# A nanobody against a Paludibacterium CopC domain

A leucine on a short helical turn is the most distinctive residue of this site on the CopC domain-containing protein from Paludibacterium. Beside it lie strands bearing valines and basic side chains. In this document, structures and effects on binding alike are inferred by computation and have not been measured.

Target sequence: MPRVPLRQLFGAILLLIAHQTVWAHAHPATMVPAANAAVAAPHEVQMRFTEQLEPALSSIEVSDAQGKKVAGSPSAVDSAAPDTMRRPLPTLATGRYTVKWVAVAKDGHRTHGSYTFNVQ

Starting nanobody: QVQLVESGGGLVQAGDSLRLSCAASGRITSSLVMAWFRQAPGKEREFVAAIKLRDGKTYYADSVRGRFTISKDNAKNTVNLRMNSLKSEDTAIYYCAAFYRLDDIDDDSLGNRLYWGQGTQVTVSS

Folding the sequences together gives this model.
Amino acid sequence: MPRVPLRQLFGAILLLIAHQTVWAHAHPATMVPAANAAVAAPHEVQMRFTEQLEPALSSIEVSDAQGKKVAGSPSAVDSAAPDTMRRPLPTLATGRYTVKWVAVAKDGHRTHGSYTFNVQ
Amino acid sequence: QVQLVESGGGLVQAGDSLRLSCAASGRITSSLVMAWFRQAPGKEREFVAAIKLRDGKTYYADSVRGRFTISKDNAKNTVNLRMNSLKSEDTAIYYCAAFYRLDDIDDDSLGNRLYWGQGTQVTVSS
């Protein structure tokens, strides 16, 4: 929240209009496997976001502990659930894996990040 | 780095067709996805269409599917948007954009790169 409360009433009305255009940023809501989880080898990474995603511009990639990308089909936005993106995985060896993601909302706003999980 | 220049905007009547072009220059790779977005007065910017340069796969917003066609000209590093059966609701500034998908690149830092053109106005009068 801004630290300028005296202007908040007038700024809030203007910010609400502008805020709706800015709040179109997509952020991770759920991750399967969860960040920092230790799991049996999963068959995919699934991420649900706070906004619907543009399929052409949004992606997930997974790398092993040596930084090598794992094999498999490219990630895709679920056409039946456009806030959800999946990256199919091959059979993973035991180890630490890094998930990198780029999410582009319907208005073109872009966010990105990374997290890890462990395969036991 | 990539520079994008749009052209082909103008004033047309409902039912007309119009062709937009986006010329890309600089470091162009097949890993690039090129897209059109548009912003009408008083509305949020919205996705229109995209094409992956590697395999030519296309994507369309539901509002334009069947009326708009995106295509690429590899010889000229140009992406075109043919807009048929134009409606007053199609009135907007159309922006060309270029993005990378993480699964199409070896250098993940490219996935942070986002390039926008200056925009071209399309006005559809009823």

Numbering is sequential along each chain, without an antibody scheme, and residues belong to the nanobody unless assigned to the target. Initially, Val33, Phe37 and Phe99 pack around target Leu57, while CDR3 extends across the strands. Each candidate is made from, and compared with, the best design so far, called the parent.

## The helical turn and the periphery

The first candidate combines Y59M and R101I. Tyr59, in CDR2, rests on target Pro55 and Ala56. Arg101, in CDR3, lies against target Ser59 and hydrogen bonds to the target backbone at Pro55, Ser58 and Ser75. The candidate ranks worse and cannot be placed reliably on the target. Isoleucine has no side-chain hydrogen-bond donor and methionine lacks a flat ring, so either loss could be responsible.

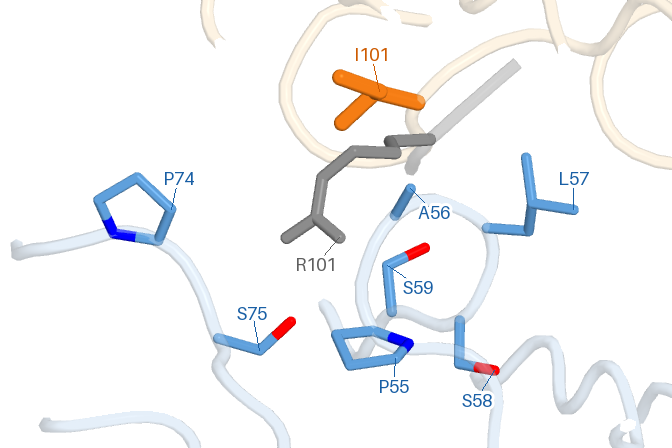
R101I laid onto the parent's pose near target Pro55, Ser58 and Ser75, with the old side chain gray, the new one orange and the target's residues blue. Each close-up shows one of several predicted models, with close polar atoms joined by dashes; the text goes by what most predictions agree on, which may be fewer bonds.

The next pairs R101I with Y59L, changing the same residues along the target's helical turn. It is predicted to bind far worse, again without a dependable pose. Neither aliphatic residue at position 59 works alongside Ile101, though the replacements' separate effects remain unknown.

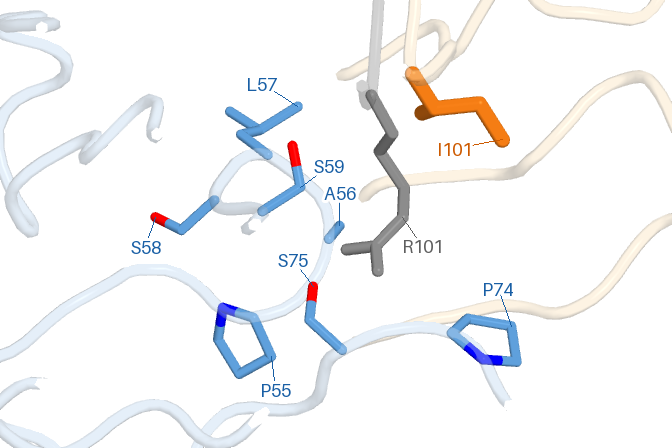
R101I from the Y59L candidate, laid onto the parent's pose beside target Pro55, Ser58 and Ser75.

I105S alters a CDR3 residue whose backbone hydrogen bonds to target Lys69. The ranking hardly moves, and the parent is kept. Ser105 makes no lasting contact, and Arg101 and Leu102 leave target Ser59, while Arg101 gains a bond to the backbone of target Ala56. The Lys69 bond appears dispensable.

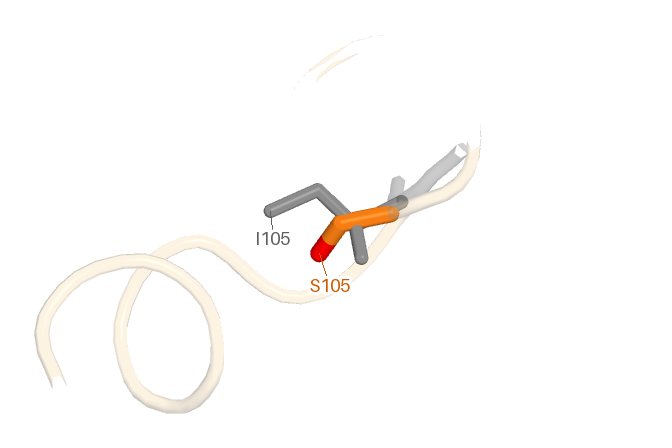
I105S, with the parent laid onto the new pose and no target residue near enough to draw.

In CDR1, T29D replaces a threonine that has no persistent contact with the target. Predicted binding is essentially unchanged, so Thr29 stays. The aspartate also finds no partner, which probably explains the indifference.

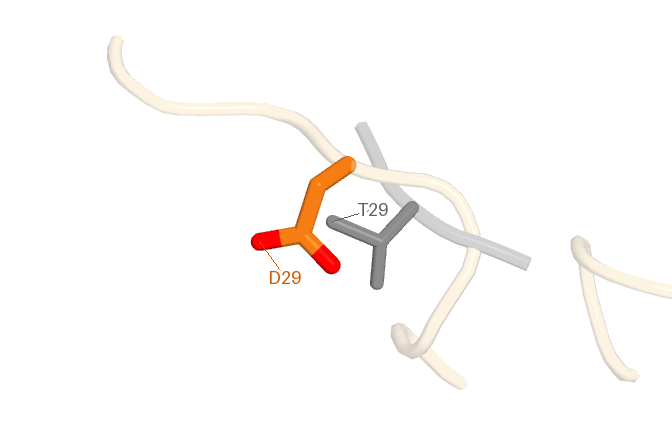
T29D, with no target residue close enough to be shown.

## The strand face and its edge

L114M changes a leucine late in CDR3 that lies against target Arg110. This replacement is expected to enhance affinity and is carried forward. Met114 keeps that contact, but the pose shifts. Phe47 moves onto target Ala56 and Leu57, and the Tyr100 backbone bonds to target Arg110. Meanwhile, Phe47 loses its backbone bond to target Lys106, and Arg101 its bonds to target Pro55 and Ser58. The flexible, unbranched methionine may fit more easily along the arginine's aliphatic stem.

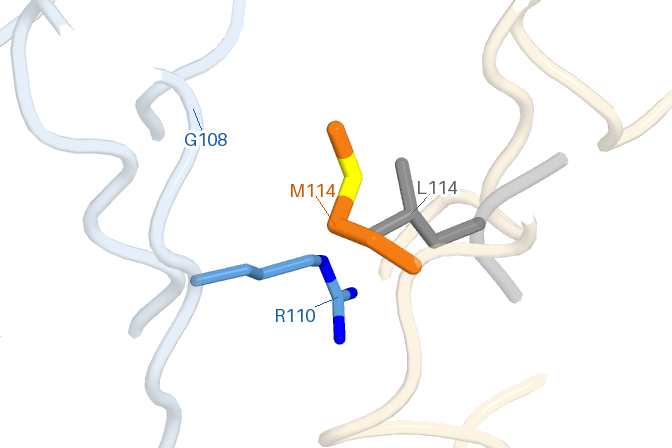
L114M beside target Gly108 and Arg110.

A50I and D103Y come together. Ala50 only grazes target Leu57, and Asp103 now sits near the like charge of target Glu61. By the model, this candidate is far less likely to bind. No trustworthy pose emerges. Both replacements add bulk, and crowding at either could outweigh any relief of charge repulsion.

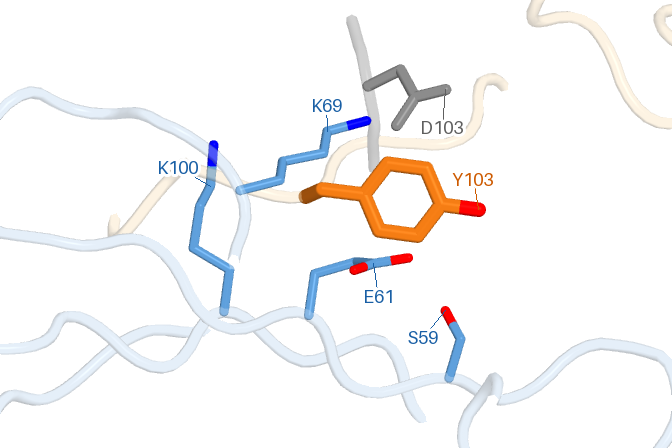
D103Y laid onto the parent's pose near target Ser59, Glu61, Lys69 and Lys100.

D108G removes a side chain that originally formed salt bridges with target Lys69 and Lys100 but now just brushes target His112. The candidate ranks level with the parent and is set aside. Gly108 makes no stable contact, and the aspartate seems to contribute little in this pose.

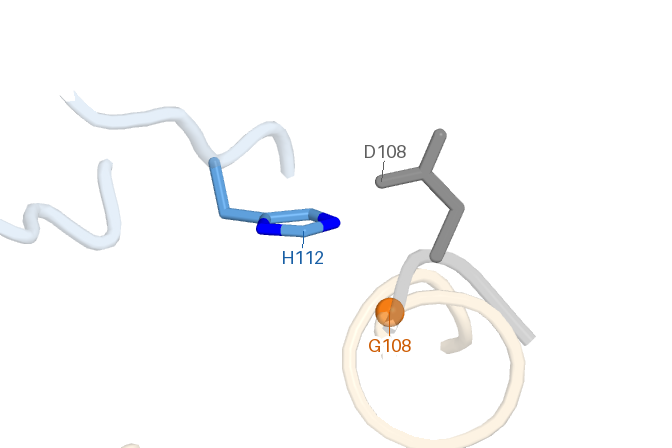
D108G near target His112.

## Around the target's Leu57 and Val102

F99W enlarges the CDR3 ring that packs against both target Leu57 and Arg110. It is predicted to weaken binding. Tryptophan touches the same residues, but Phe37 loses its hold on target Leu57, suggesting that the larger ring keeps its neighbor away.

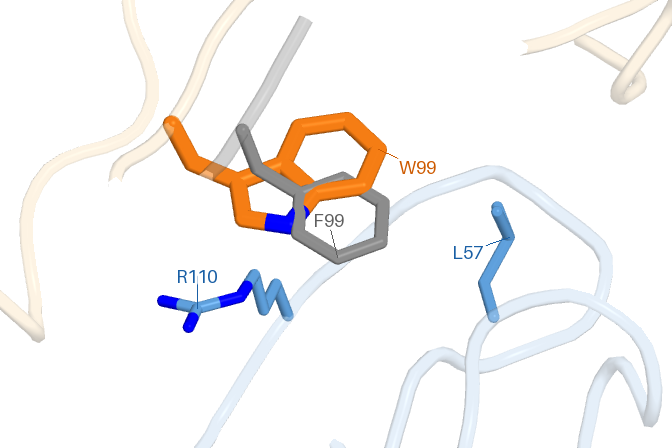
F99W with target Leu57 and Arg110.

L102E puts a charge in place of a leucine resting on target Val102. Expected affinity stays much the same, and the leucine is retained. Glu102 has no consistent contact, so the leucine's packing is apparently worth little in this parent.

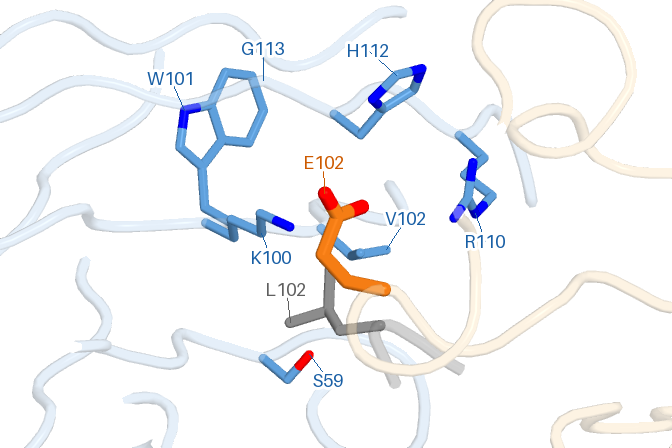
L102E near target Ser59, Lys100, Trp101 and Val102.

F99I exchanges the ring between target Leu57 and Arg110 for a branched aliphatic side chain. The candidate ranks far better and becomes the parent. Ile99 keeps both contacts as the pose shifts again: Val33 packs on target Ala56 and Leu57, and Ala35 also reaches that leucine. Phe47 gives up those two target residues, and Tyr100 its bond to target Arg110. The smaller side chain probably lets the leucine settle against CDR1.

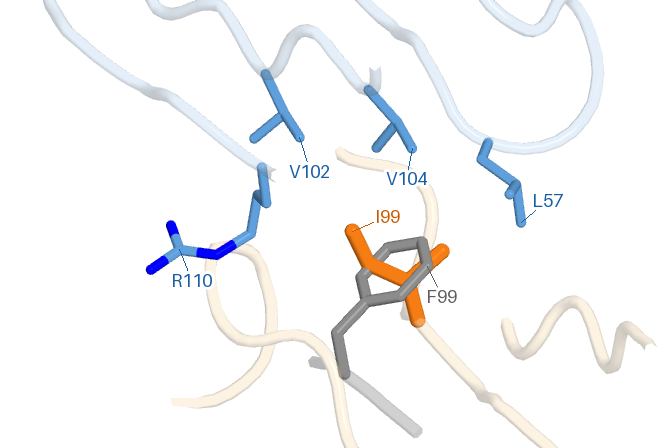
F99I among target Leu57, Val102, Val104 and Arg110.

A35K lengthens and charges the alanine that now touches target Leu57. Predicted affinity falls sharply. The complex has no reliable pose, plausibly because a lysine would crowd the leucine and bury an unpaired charge.

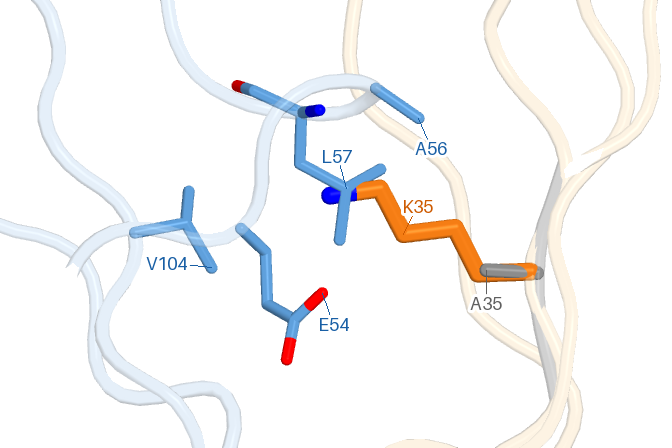
A35K laid onto the parent's pose near target Glu54, Ala56, Leu57 and Val104.

## Around the target's Arg110

N112T and R113E change adjacent CDR3 residues. Asn112 packs on target Val102 and His112, and its backbone bonds to target Arg110, which Arg113 scarcely reaches. The pair is predicted to strengthen binding, and both replacements are kept. Thr112 preserves the packing without the backbone bond, while Glu113 forms a salt bridge with target Arg110. Exchanging a like charge for an opposite one is a plausible cause, but the threonine's share cannot be separated.

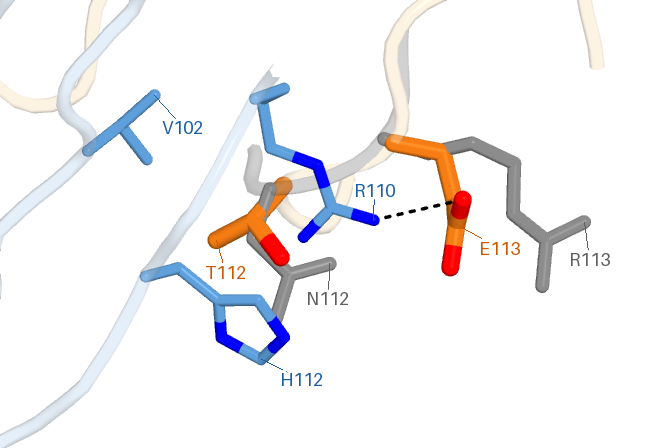
N112T and R113E beside target Val102, Arg110 and His112.

I99W places an aromatic ring where isoleucine contacts target Leu57 and Arg110. This candidate is predicted to bind far worse. Trp99 retains both contacts, but the pose moves: Val33 loses target Ala56 and Leu57, Ala35 loses that leucine too, and Phe47 returns to it. As with F99W, bulk here seems to keep other residues off the leucine.

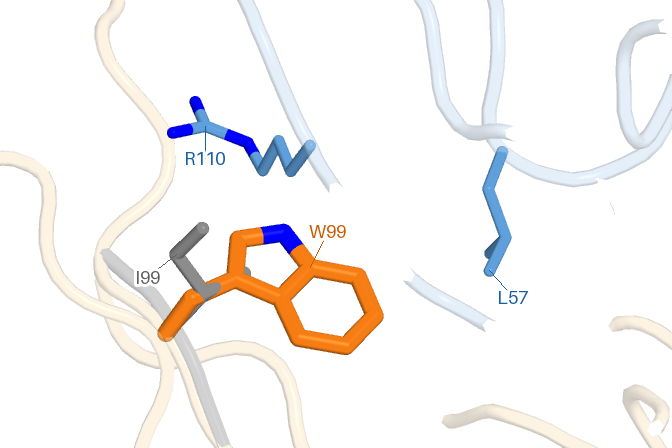
I99W with target Leu57 and Arg110, the parent laid onto the new pose.

## CDR3 along the outer strands

D108E extends an aspartate that has no regular partner in this parent. The ranking is about the same, and Asp108 remains. Glu108 forms a salt bridge with target Lys100, the Leu102 backbone bonds to target Lys69, and Glu44 is no longer close to the like-charged target Asp107. These apparent gains bring no clear benefit, perhaps because exposed polar contacts compete with water.

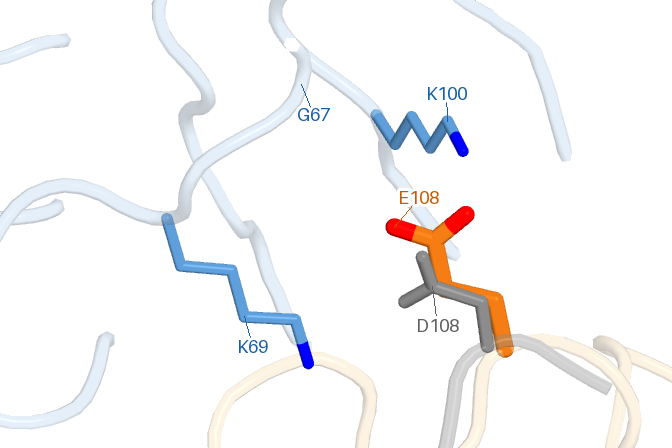
D108E near target Gly67, Lys69 and Lys100.

D103E lengthens a residue that now packs on target Pro74 and hydrogen bonds to the side chain and backbone of target Ser75. The model finds it about as likely to bind as the parent, which stands. Glu103 keeps only the proline contact, and Arg101 loses its packing on target Ser59 and its bond to the side chain of target Ser75. New bonds from the Leu102 backbone to target Lys69 and from Thr112 to target His112 may compensate.

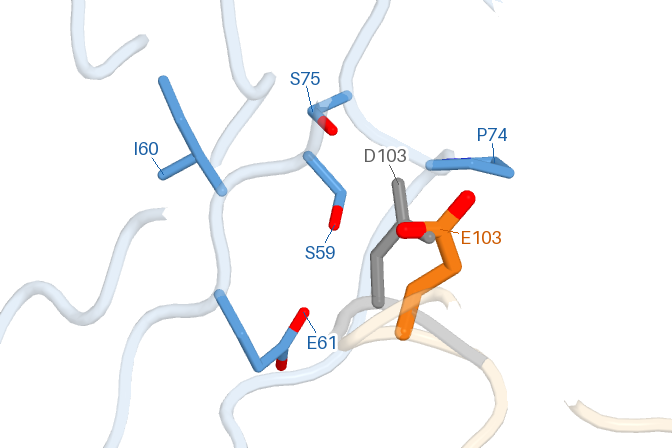
D103E near target Ser59, Glu61, Pro74 and Ser75.

I99V is combined with L102Y. Ile99 touches target Leu57 and Arg110, while Leu102 now packs on target Ser59, Lys100, Trp101 and Val102, its backbone bonded to that serine. Together the replacements are expected to reduce affinity greatly. Val99 keeps target Leu57 but loses Arg110, to which Thr112 now hydrogen bonds. Tyr102 trades packing on target Ser59 for Glu61 and keeps the other contacts. Valine may be too short or tyrosine too bulky, and this candidate cannot distinguish the two.

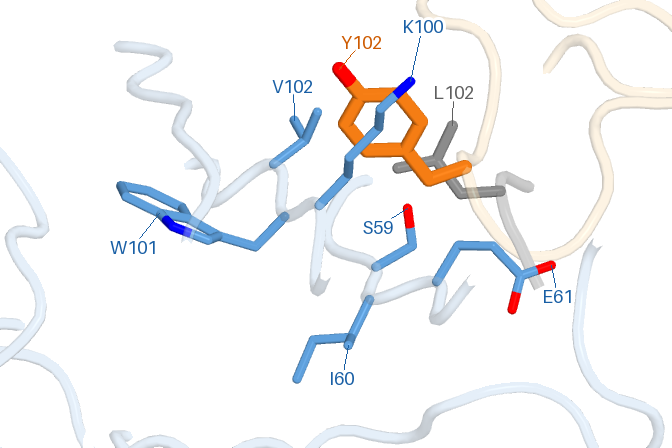
L102Y near target Ser59, Glu61, Lys100, Trp101 and Val102.

## What the site favors

The best design carries F99I, N112T, R113E and L114M. It ranks far better than the starting nanobody, and its interface is predicted with confidence.

Final nanobody: QVQLVESGGGLVQAGDSLRLSCAASGRITSSLVMAWFRQAPGKEREFVAAIKLRDGKTYYADSVRGRFTISKDNAKNTVNLRMNSLKSEDTAIYYCAAIYRLDDIDDDSLGTEMYWGQGTQVTVSS

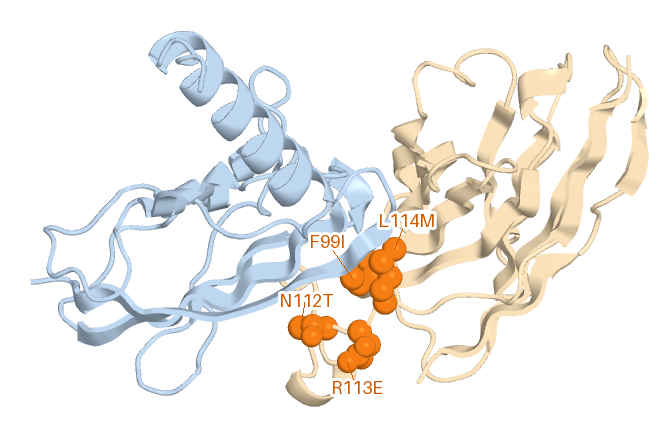
The final complex, with the target pale blue, the nanobody pale orange and the side chains that differ from the start as orange spheres.

The predictions favor a close hydrophobic fit around target Leu57, supplied by Val33, a small Ala35, Phe37 and a medium-sized aliphatic residue at position 99. Isoleucine there also reaches target Arg110 and outranks both phenylalanine and tryptophan. Around that arginine, they favor methionine at 114, which also packs on target Val104, and an acidic Glu113 accompanied by Thr112.

Tyr59 and Arg101 cover the target's helical turn with ring packing and hydrogen bonds, and are best retained, although they were only replaced together. Single replacements at 29, 102, 103, 105 and 108 make little predicted difference, even when a salt bridge appears. The predictions argue against tryptophan at 99, lysine at 35, and the combinations A50I with D103Y and I99V with L102Y.